Interviewer: The target is a quorum-sensing-regulated virulence factor from Alteromonadales, or possibly one domain of it: MKGYVAGVVLAVAPLVASAGQTPFERELSVALSQSVVEMNAGLPMELDEETRLDSVTTVRNLMVYNNTLVNYSADELDVDRLEEALAETVIGPLCSNAGLNTFVDLGVEMVYRYFGKDGVFVTELSKDMATCRKP

The starting design is a 66-residue minibinder: MAEFLRELSKEMLKIDDIEEAAEKFIEKFEEKVKENGTDSKKDNILGLLYYLAILQRPDEYFKKII

Structure prediction before any mutation:
Amino acid sequence: MKGYVAGVVLAVAPLVASAGQTPFERELSVALSQSVVEMNAGLPMELDEETRLDSVTTVRNLMVYNNTLVNYSADELDVDRLEEALAETVIGPLCSNAGLNTFVDLGVEMVYRYFGKDGVFVTELSKDMATCRKP
Amino acid sequence: MAEFLRELSKEMLKIDDIEEAAEKFIEKFEEKVKENGTDSKKDNILGLLYYLAILQRPDEYFKKII
């Protein structure tokens, strides 16, 4: 019973039952959401001849990039080879990029999603940037 | 700041060398922050979102698998 003892002082702070979101995690989510709104206002953006960035989304500490591969339907792609290439070239360099230290410090998780030109999901890759901290 | 970062990203995407584009992006972004005289958390995060966008150029990947 939260009872008699807790009710008078901080009834508004039953935070431990809220799935463990700390004040820091909530402020991070707010800051990410504000930035996402501003970025989405300028999307879609053509990244190259093959890829259009359609939107970014965020939930808690996740940043999701939603891309369309504009020249291929999902069934035309060798998904295993694409995943392998993206893991090496997109995910692999993330820890060594000093420009991303802010996201490492904040514990942002990057998620890169790809859809075919038919709107069908192809693959997604992710990296929890907090894992870039020193072993 | 949103419009600046969007236009900067469009210019950096024209540079074929991803490392060169990344370096120039950071340089120009830092100049803009100094010029504005503010250290906004939102603007810094927004800059990182665009920075990450210009780094993910899958066409080099397609050259390897297509």

How does it sit?

Designer: The binder's helix 3 lies across a largely hydrophobic surface that includes target Met39, Leu100 and Phe103. Helix 1 touches target Gly42, Met45 and Leu47, while helix 4 and the tail reach toward target Tyr72 and Arg81. Every structure and binding outcome here is computed, not measured.

Interviewer: The first step is Leu49Asn, in helix 3. The leucine packs against target Ser35, Val36, Met39, Met63 and Phe103, and its backbone hydrogen-bonds to target Tyr65. Does binding rise?

Designer: No, it is predicted to fall, so the starting design remains the incumbent, the best so far. The variant has no reliable pose to inspect, but a polar amide probably sits poorly among those greasy side chains.

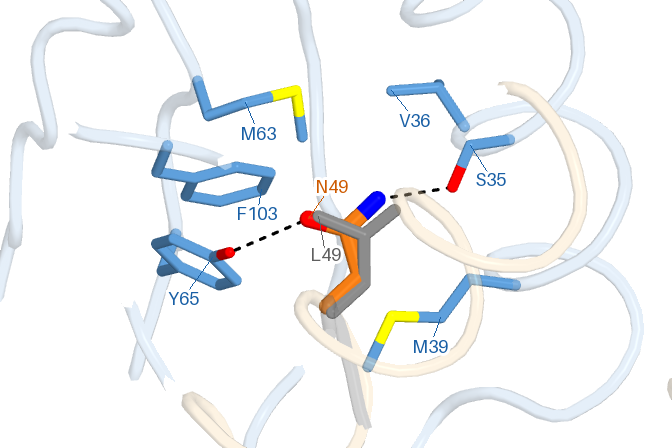
Leu49Asn near target Met39, Met63 and Phe103, with the old side chain gray, the new one orange and target residues blue. In every panel, a dashed line is a polar contact in that particular model; only those that persist from model to model count as bonds in the text.

Interviewer: Leu52Gly removes a helix 3 side chain that touches target Leu100, Phe103 and Met110. Better or worse than the incumbent?

Designer: Better, by prediction, and it is carried forward. Gly52 makes a backbone hydrogen bond to target Tyr112, and binder Ala53 now meets target Tyr65. Shedding the side chain may let the helix settle closer, outweighing the lost packing.

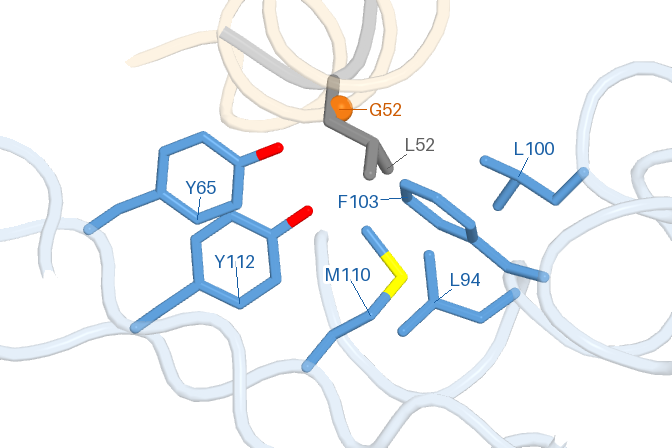
Leu52Gly with target Leu100, Phe103, Met110 and Tyr112.

Interviewer: In helix 4, Pro58 rests on target Thr51. Would Pro58Thr hurt the binder's grip?

Designer: Yes, it is expected to weaken binding, and is dropped. Threonine hydrogen-bonds to target Thr51 and, through its backbone, to target Asp48, and it touches target Tyr114. However, binder Gln56 loses its bond to that tyrosine. Proline's rigidity at the helix start may be worth more than the new bonds.

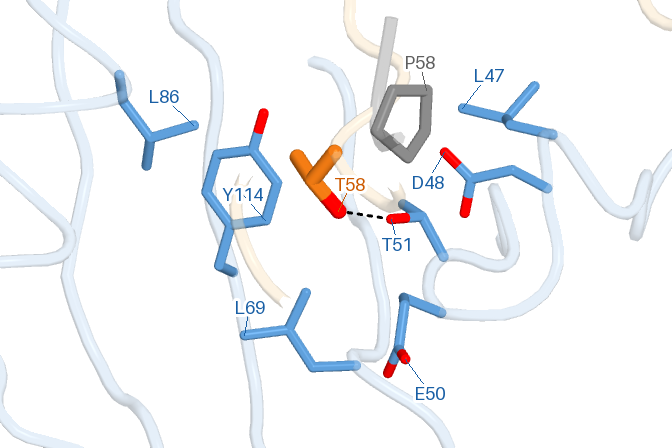
Pro58Thr with target Asp48, Thr51 and Tyr114.

Interviewer: Lys42, in helix 3, forms a salt bridge with target Glu38, touches target Gln34 and has a backbone bond to target Ser35. How would you classify Lys42Ala?

Designer: Neutral in predicted affinity, so lysine stays. Alanine keeps only the backbone bond. The salt bridge seems to add little, perhaps because water competes for both charges.

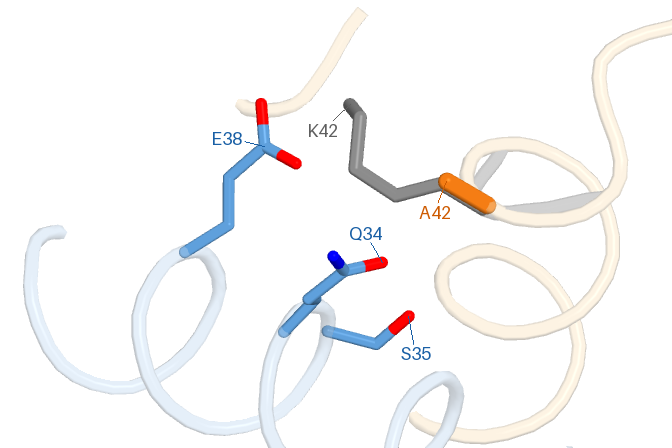
Lys42Ala with target Gln34, Ser35 and Glu38.

Interviewer: With Gly52 in place, Leu49 touches target Ser35, Val36, Met39 and Met63, still bonding to target Tyr65. Does binding rise after Leu49Thr?

Designer: Yes, the modelled binding rises, making this the incumbent. Threonine keeps both methionine contacts and the backbone bond, while binder Leu46 gains a backbone bond to target Ser35 and binder Ile45 reaches target Leu106. Unlike asparagine, threonine offers the methionines a methyl group, and its compactness may ease the fit. Asparagine was tried before Gly52, though, so the comparison is imperfect.

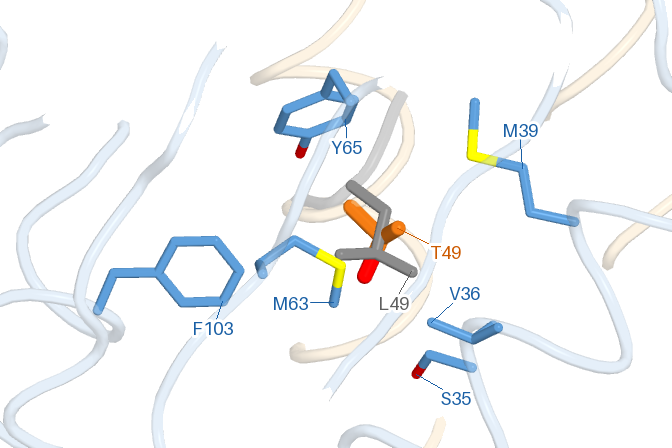
Leu49Thr with target Ser35, Met39, Met63 and Tyr65.

Interviewer: Next door, Leu48 lies against target Leu100, Thr102 and Phe103. Would Leu48Ala bind better or worse?

Designer: Neither. The prediction is about the same, and leucine stays. Alanine keeps only the Phe103 contact, but binder Ile26 and Leu55 pick up target Ala98 and Asn97, which may compensate.

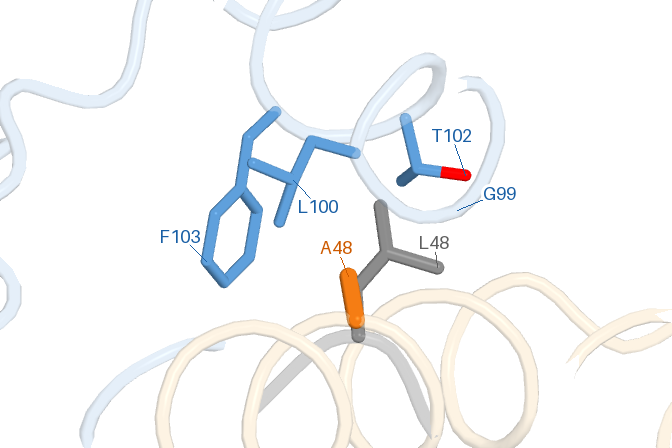
Leu48Ala with target Leu100, Thr102 and Phe103.

Interviewer: The binder's last residue, Ile66, touches target Tyr72 and Leu77. Would Ile66Ala loosen the grip?

Designer: No, computed binding holds steady, and the incumbent is unchanged. Alanine has no lasting contact with the target, suggesting that isoleucine contributes little at this chain end.

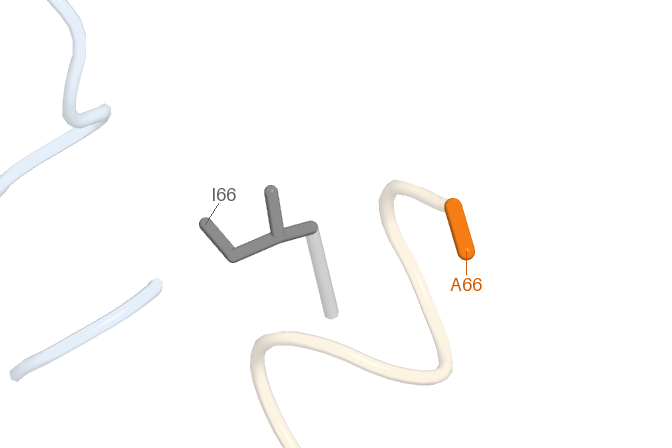
Ile66Ala, with the old binder laid onto the new pose and no target residue close enough to draw.

Interviewer: Leu55, late in helix 3, contacts target Leu100. Is Leu55Tyr affinity-enhancing, affinity-reducing or neutral?

Designer: Strongly affinity-reducing in the prediction, so it is discarded. Tyrosine leaves Leu100 for target Pro93 and Leu94. The ring is probably too bulky for the space leucine occupies.

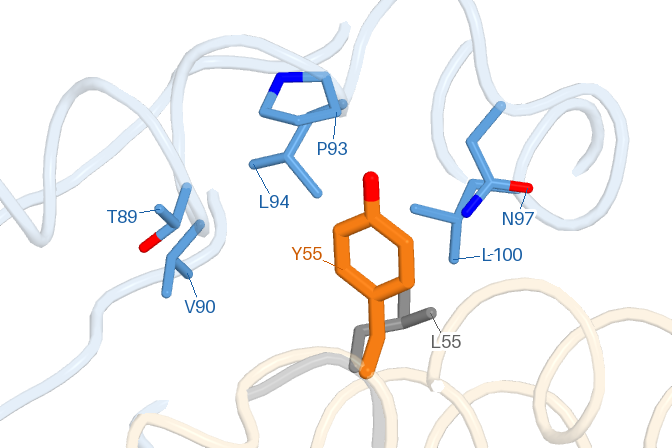
Leu55Tyr with target Pro93, Leu94 and Leu100.

Interviewer: Back at the tail, Ile66 still touches target Tyr72 and Leu77. Does Ile66Leu raise binding?

Designer: Yes, it is predicted to rise, and this becomes the incumbent. Leucine keeps only the Tyr72 contact, and binder Arg57 gains one with target Asp48. Its different branching may suit the tyrosine ring, but the contacts don't really explain the gain.

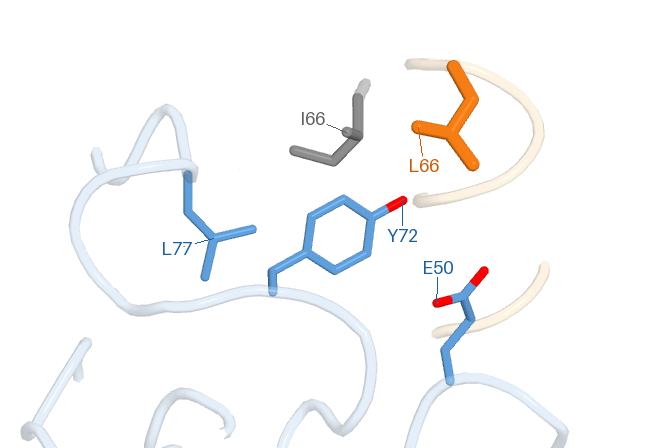
Ile66Leu with target Glu50, Tyr72 and Leu77.

Interviewer: Gln56 ends helix 3, packing against target Leu47, Val90 and Tyr112 and hydrogen-bonding to target Asn67. How does Gln56Gly compare with the incumbent?

Designer: Its expected binding is worse, so glutamine stays. Glycine offers just a backbone bond to target Tyr114, and binder Leu55 loses target Leu100. Glutamine likely does two jobs, filling space with its carbon chain and presenting an amide to a polar partner.

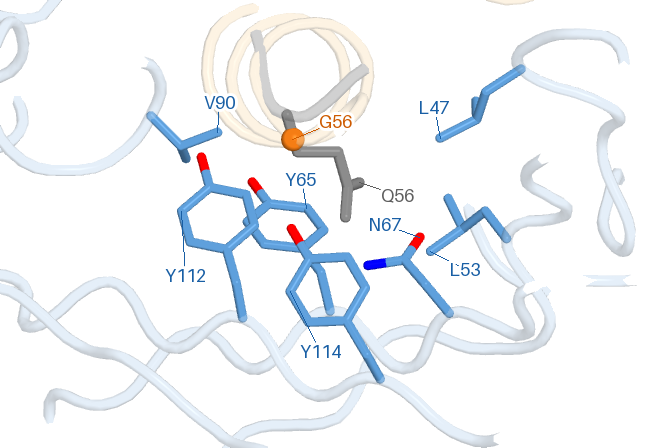
Gln56Gly with target Leu47, Asn67, Val90, Tyr112 and Tyr114.

Interviewer: Tyr51, in helix 3, lies along the target's loop at Asn97, Gly99 and Leu100, hydrogen-bonding to Asn97. Would Tyr51Leu hurt?

Designer: Yes, it weakens modelled binding and is left behind. Leucine still touches Gly99 and Leu100 but loses Asn97 entirely. It presumably lacks the reach and polar tip to engage the whole loop.

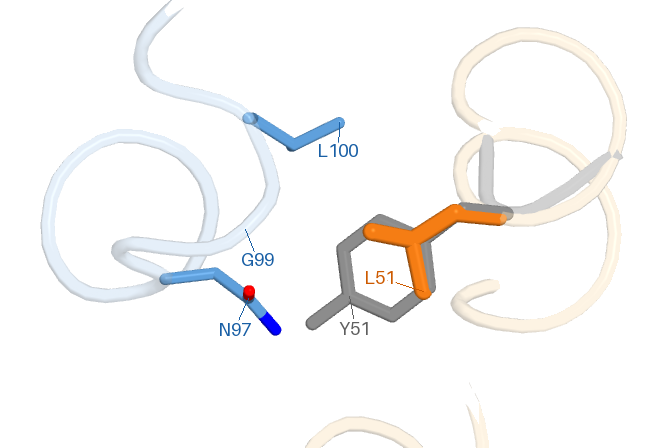
Tyr51Leu with target Asn97, Gly99 and Leu100.

Interviewer: Arg57, in the loop after helix 3, touches target Leu47 and Asp48. Where does Arg57Gly fall?

Designer: Predicted neutral, so arginine remains. Glycine only grazes Asp48, while binder Tyr61 gains a hydrogen bond to target Thr51 and a contact with target Leu69. Small rearrangements may offset the loss.

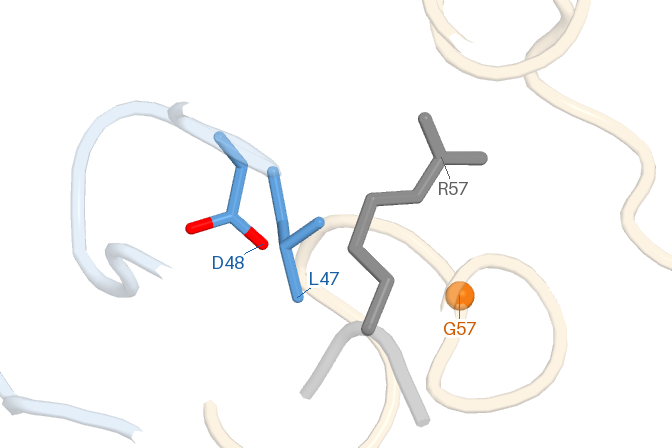
Arg57Gly with target Leu47 and Asp48.

Interviewer: Leu48Val revisits the leucine beside target Leu100, Thr102 and Phe103. Does binding rise?

Designer: No, the prediction stays flat, and it isn't adopted. Valine keeps Leu100 and Phe103 but loses Thr102. Taken with alanine, this suggests that size matters little among small and medium hydrophobic residues here.

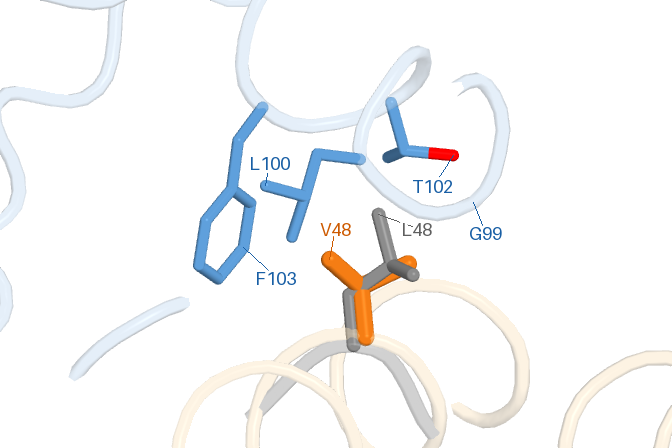
Leu48Val with target Leu100, Thr102 and Phe103.

Interviewer: Ala2, early in helix 1, hardly reaches target Glu38. Is Ala2Lys better or worse?

Designer: About the same computationally, so alanine stays. Binder Arg6 gains a hydrogen bond to the backbone of target Gly42, but the lysine itself only brushes Glu38. Opposite charges probably need a closer pairing to help.

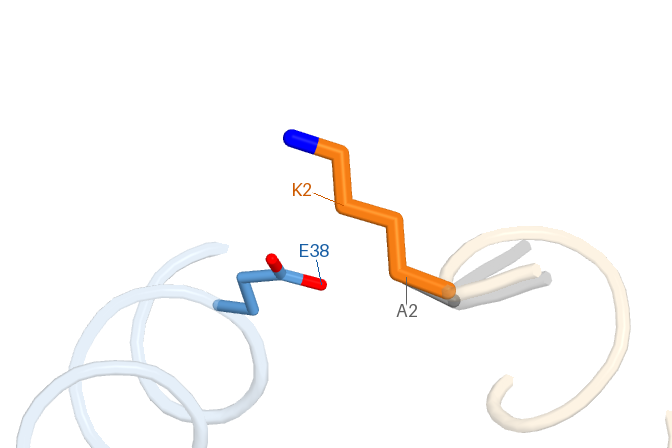
Ala2Lys with target Glu38.

Interviewer: Arg6, a turn along, rests against target Gly42. Would Arg6Lys cost any grip?

Designer: No, binding is expected to hold, and the incumbent stands. Lysine makes the same contact, so either long, positively charged side chain seems to serve.

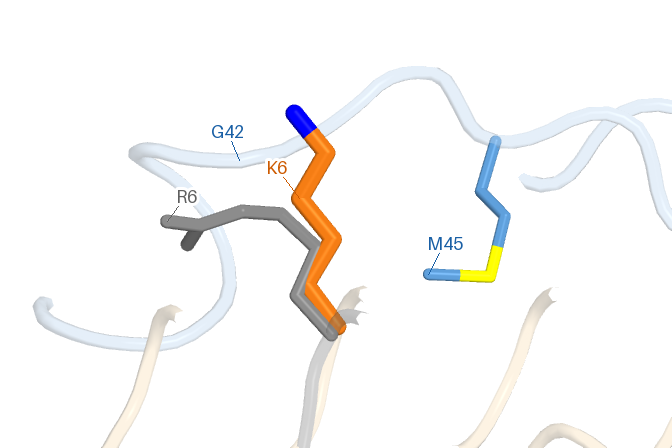
Arg6Lys with target Gly42 and Met45.

Interviewer: How would you classify Leu55Ile, at the leucine touching target Leu100?

Designer: Neutral for predicted affinity, and leucine is retained. Isoleucine preserves the Leu100 contact. Set beside tyrosine, this suggests the site accepts different branching at similar size more readily than a large ring.

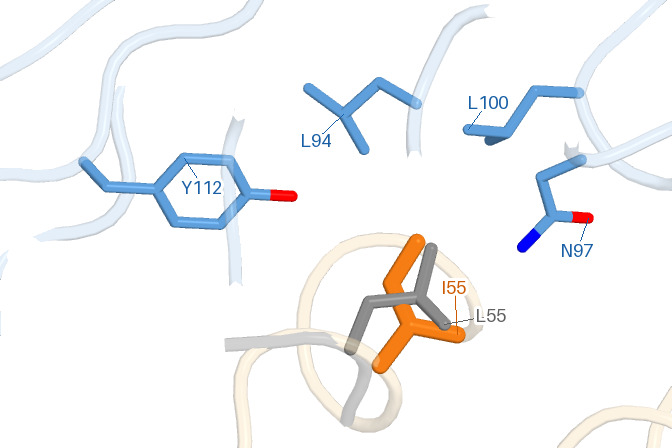
Leu55Ile with target Leu94, Asn97, Leu100 and Tyr112.

Interviewer: Tyr51Gln replaces the ring that covers target Asn97, Gly99 and Leu100 and bonds to Asn97. Does binding go up?

Designer: No, it falls sharply in the prediction, so tyrosine stays. Glutamine keeps the hydrogen bond and touches Gly99 and Leu100, but no longer packs against Asn97. The bond alone seems insufficient without the ring's flat surface.

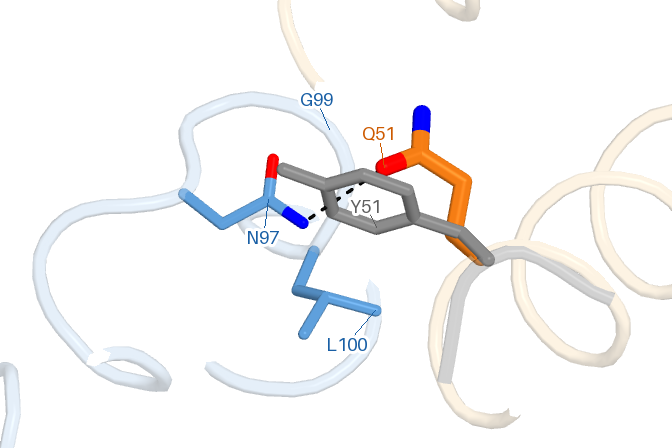
Tyr51Gln with target Asn97, Gly99 and Leu100.

Interviewer: And Tyr51Trp, replacing that same tyrosine against target Asn97, Gly99 and Leu100? Better or worse?

Designer: Far worse in computed binding, and it too is dropped. Tryptophan keeps all three contacts and the hydrogen bond, so those don't explain the fall. Binder Leu13 loses target Met45 and binder Leu46 loses its bond to target Ser35, but that also happens with the neutral Arg57Gly. Across all three replacements, the likeliest reading is that this loop suits tyrosine's particular size and shape.

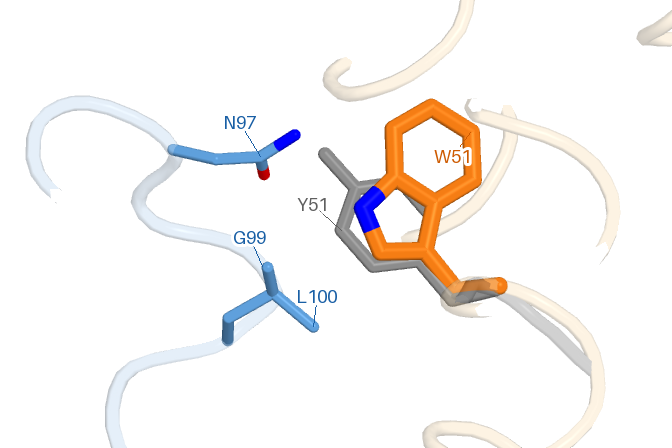
Tyr51Trp with target Asn97, Gly99 and Leu100.

Interviewer: Which design comes out best overall?

Designer: The one carrying the mutations Leu52Gly, Leu49Thr and Ile66Leu. It is predicted to bind far better than the start, with a confidently modelled interface. Its sequence is: MAEFLRELSKEMLKIDDIEEAAEKFIEKFEEKVKENGTDSKKDNILGLTYYGAILQRPDEYFKKIL

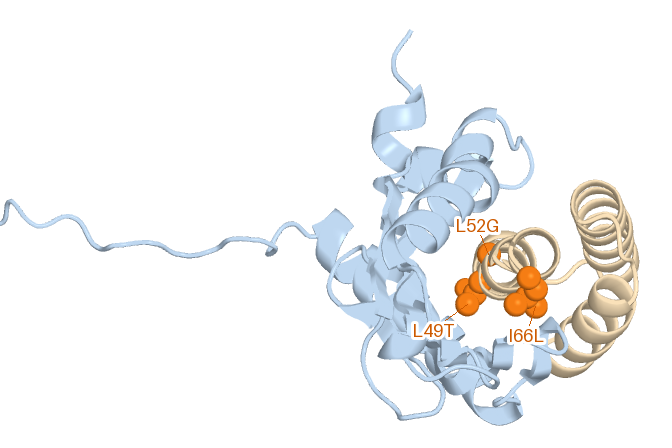
The final complex, with the target pale blue, the binder pale orange and side chains that differ from the start as orange spheres.

Interviewer: So what does this target want from a binder?

Designer: The predictions favor a closely seated helix 3. That means glycine at binder position 52, with its backbone bonding to target Tyr112, and compact threonine at 49 against target Met39 and Met63. They favor tyrosine at 51 along the target's Asn97 loop, a medium aliphatic residue at 55 against target Leu100, and glutamine at 56 reaching target Asn67. Beyond that helix, they prefer proline to threonine at 58, and leucine at 66 beside target Tyr72. Binder positions 2, 6, 42, 48 and 57 tolerate the changes tried, without predicted gain.

They argue against asparagine at 49, a bulky ring at 55, stripping the side chain from 56, and trading Tyr51 for leucine, glutamine or tryptophan. On this surface, a close fit appears to count for more than extra bulk or charge.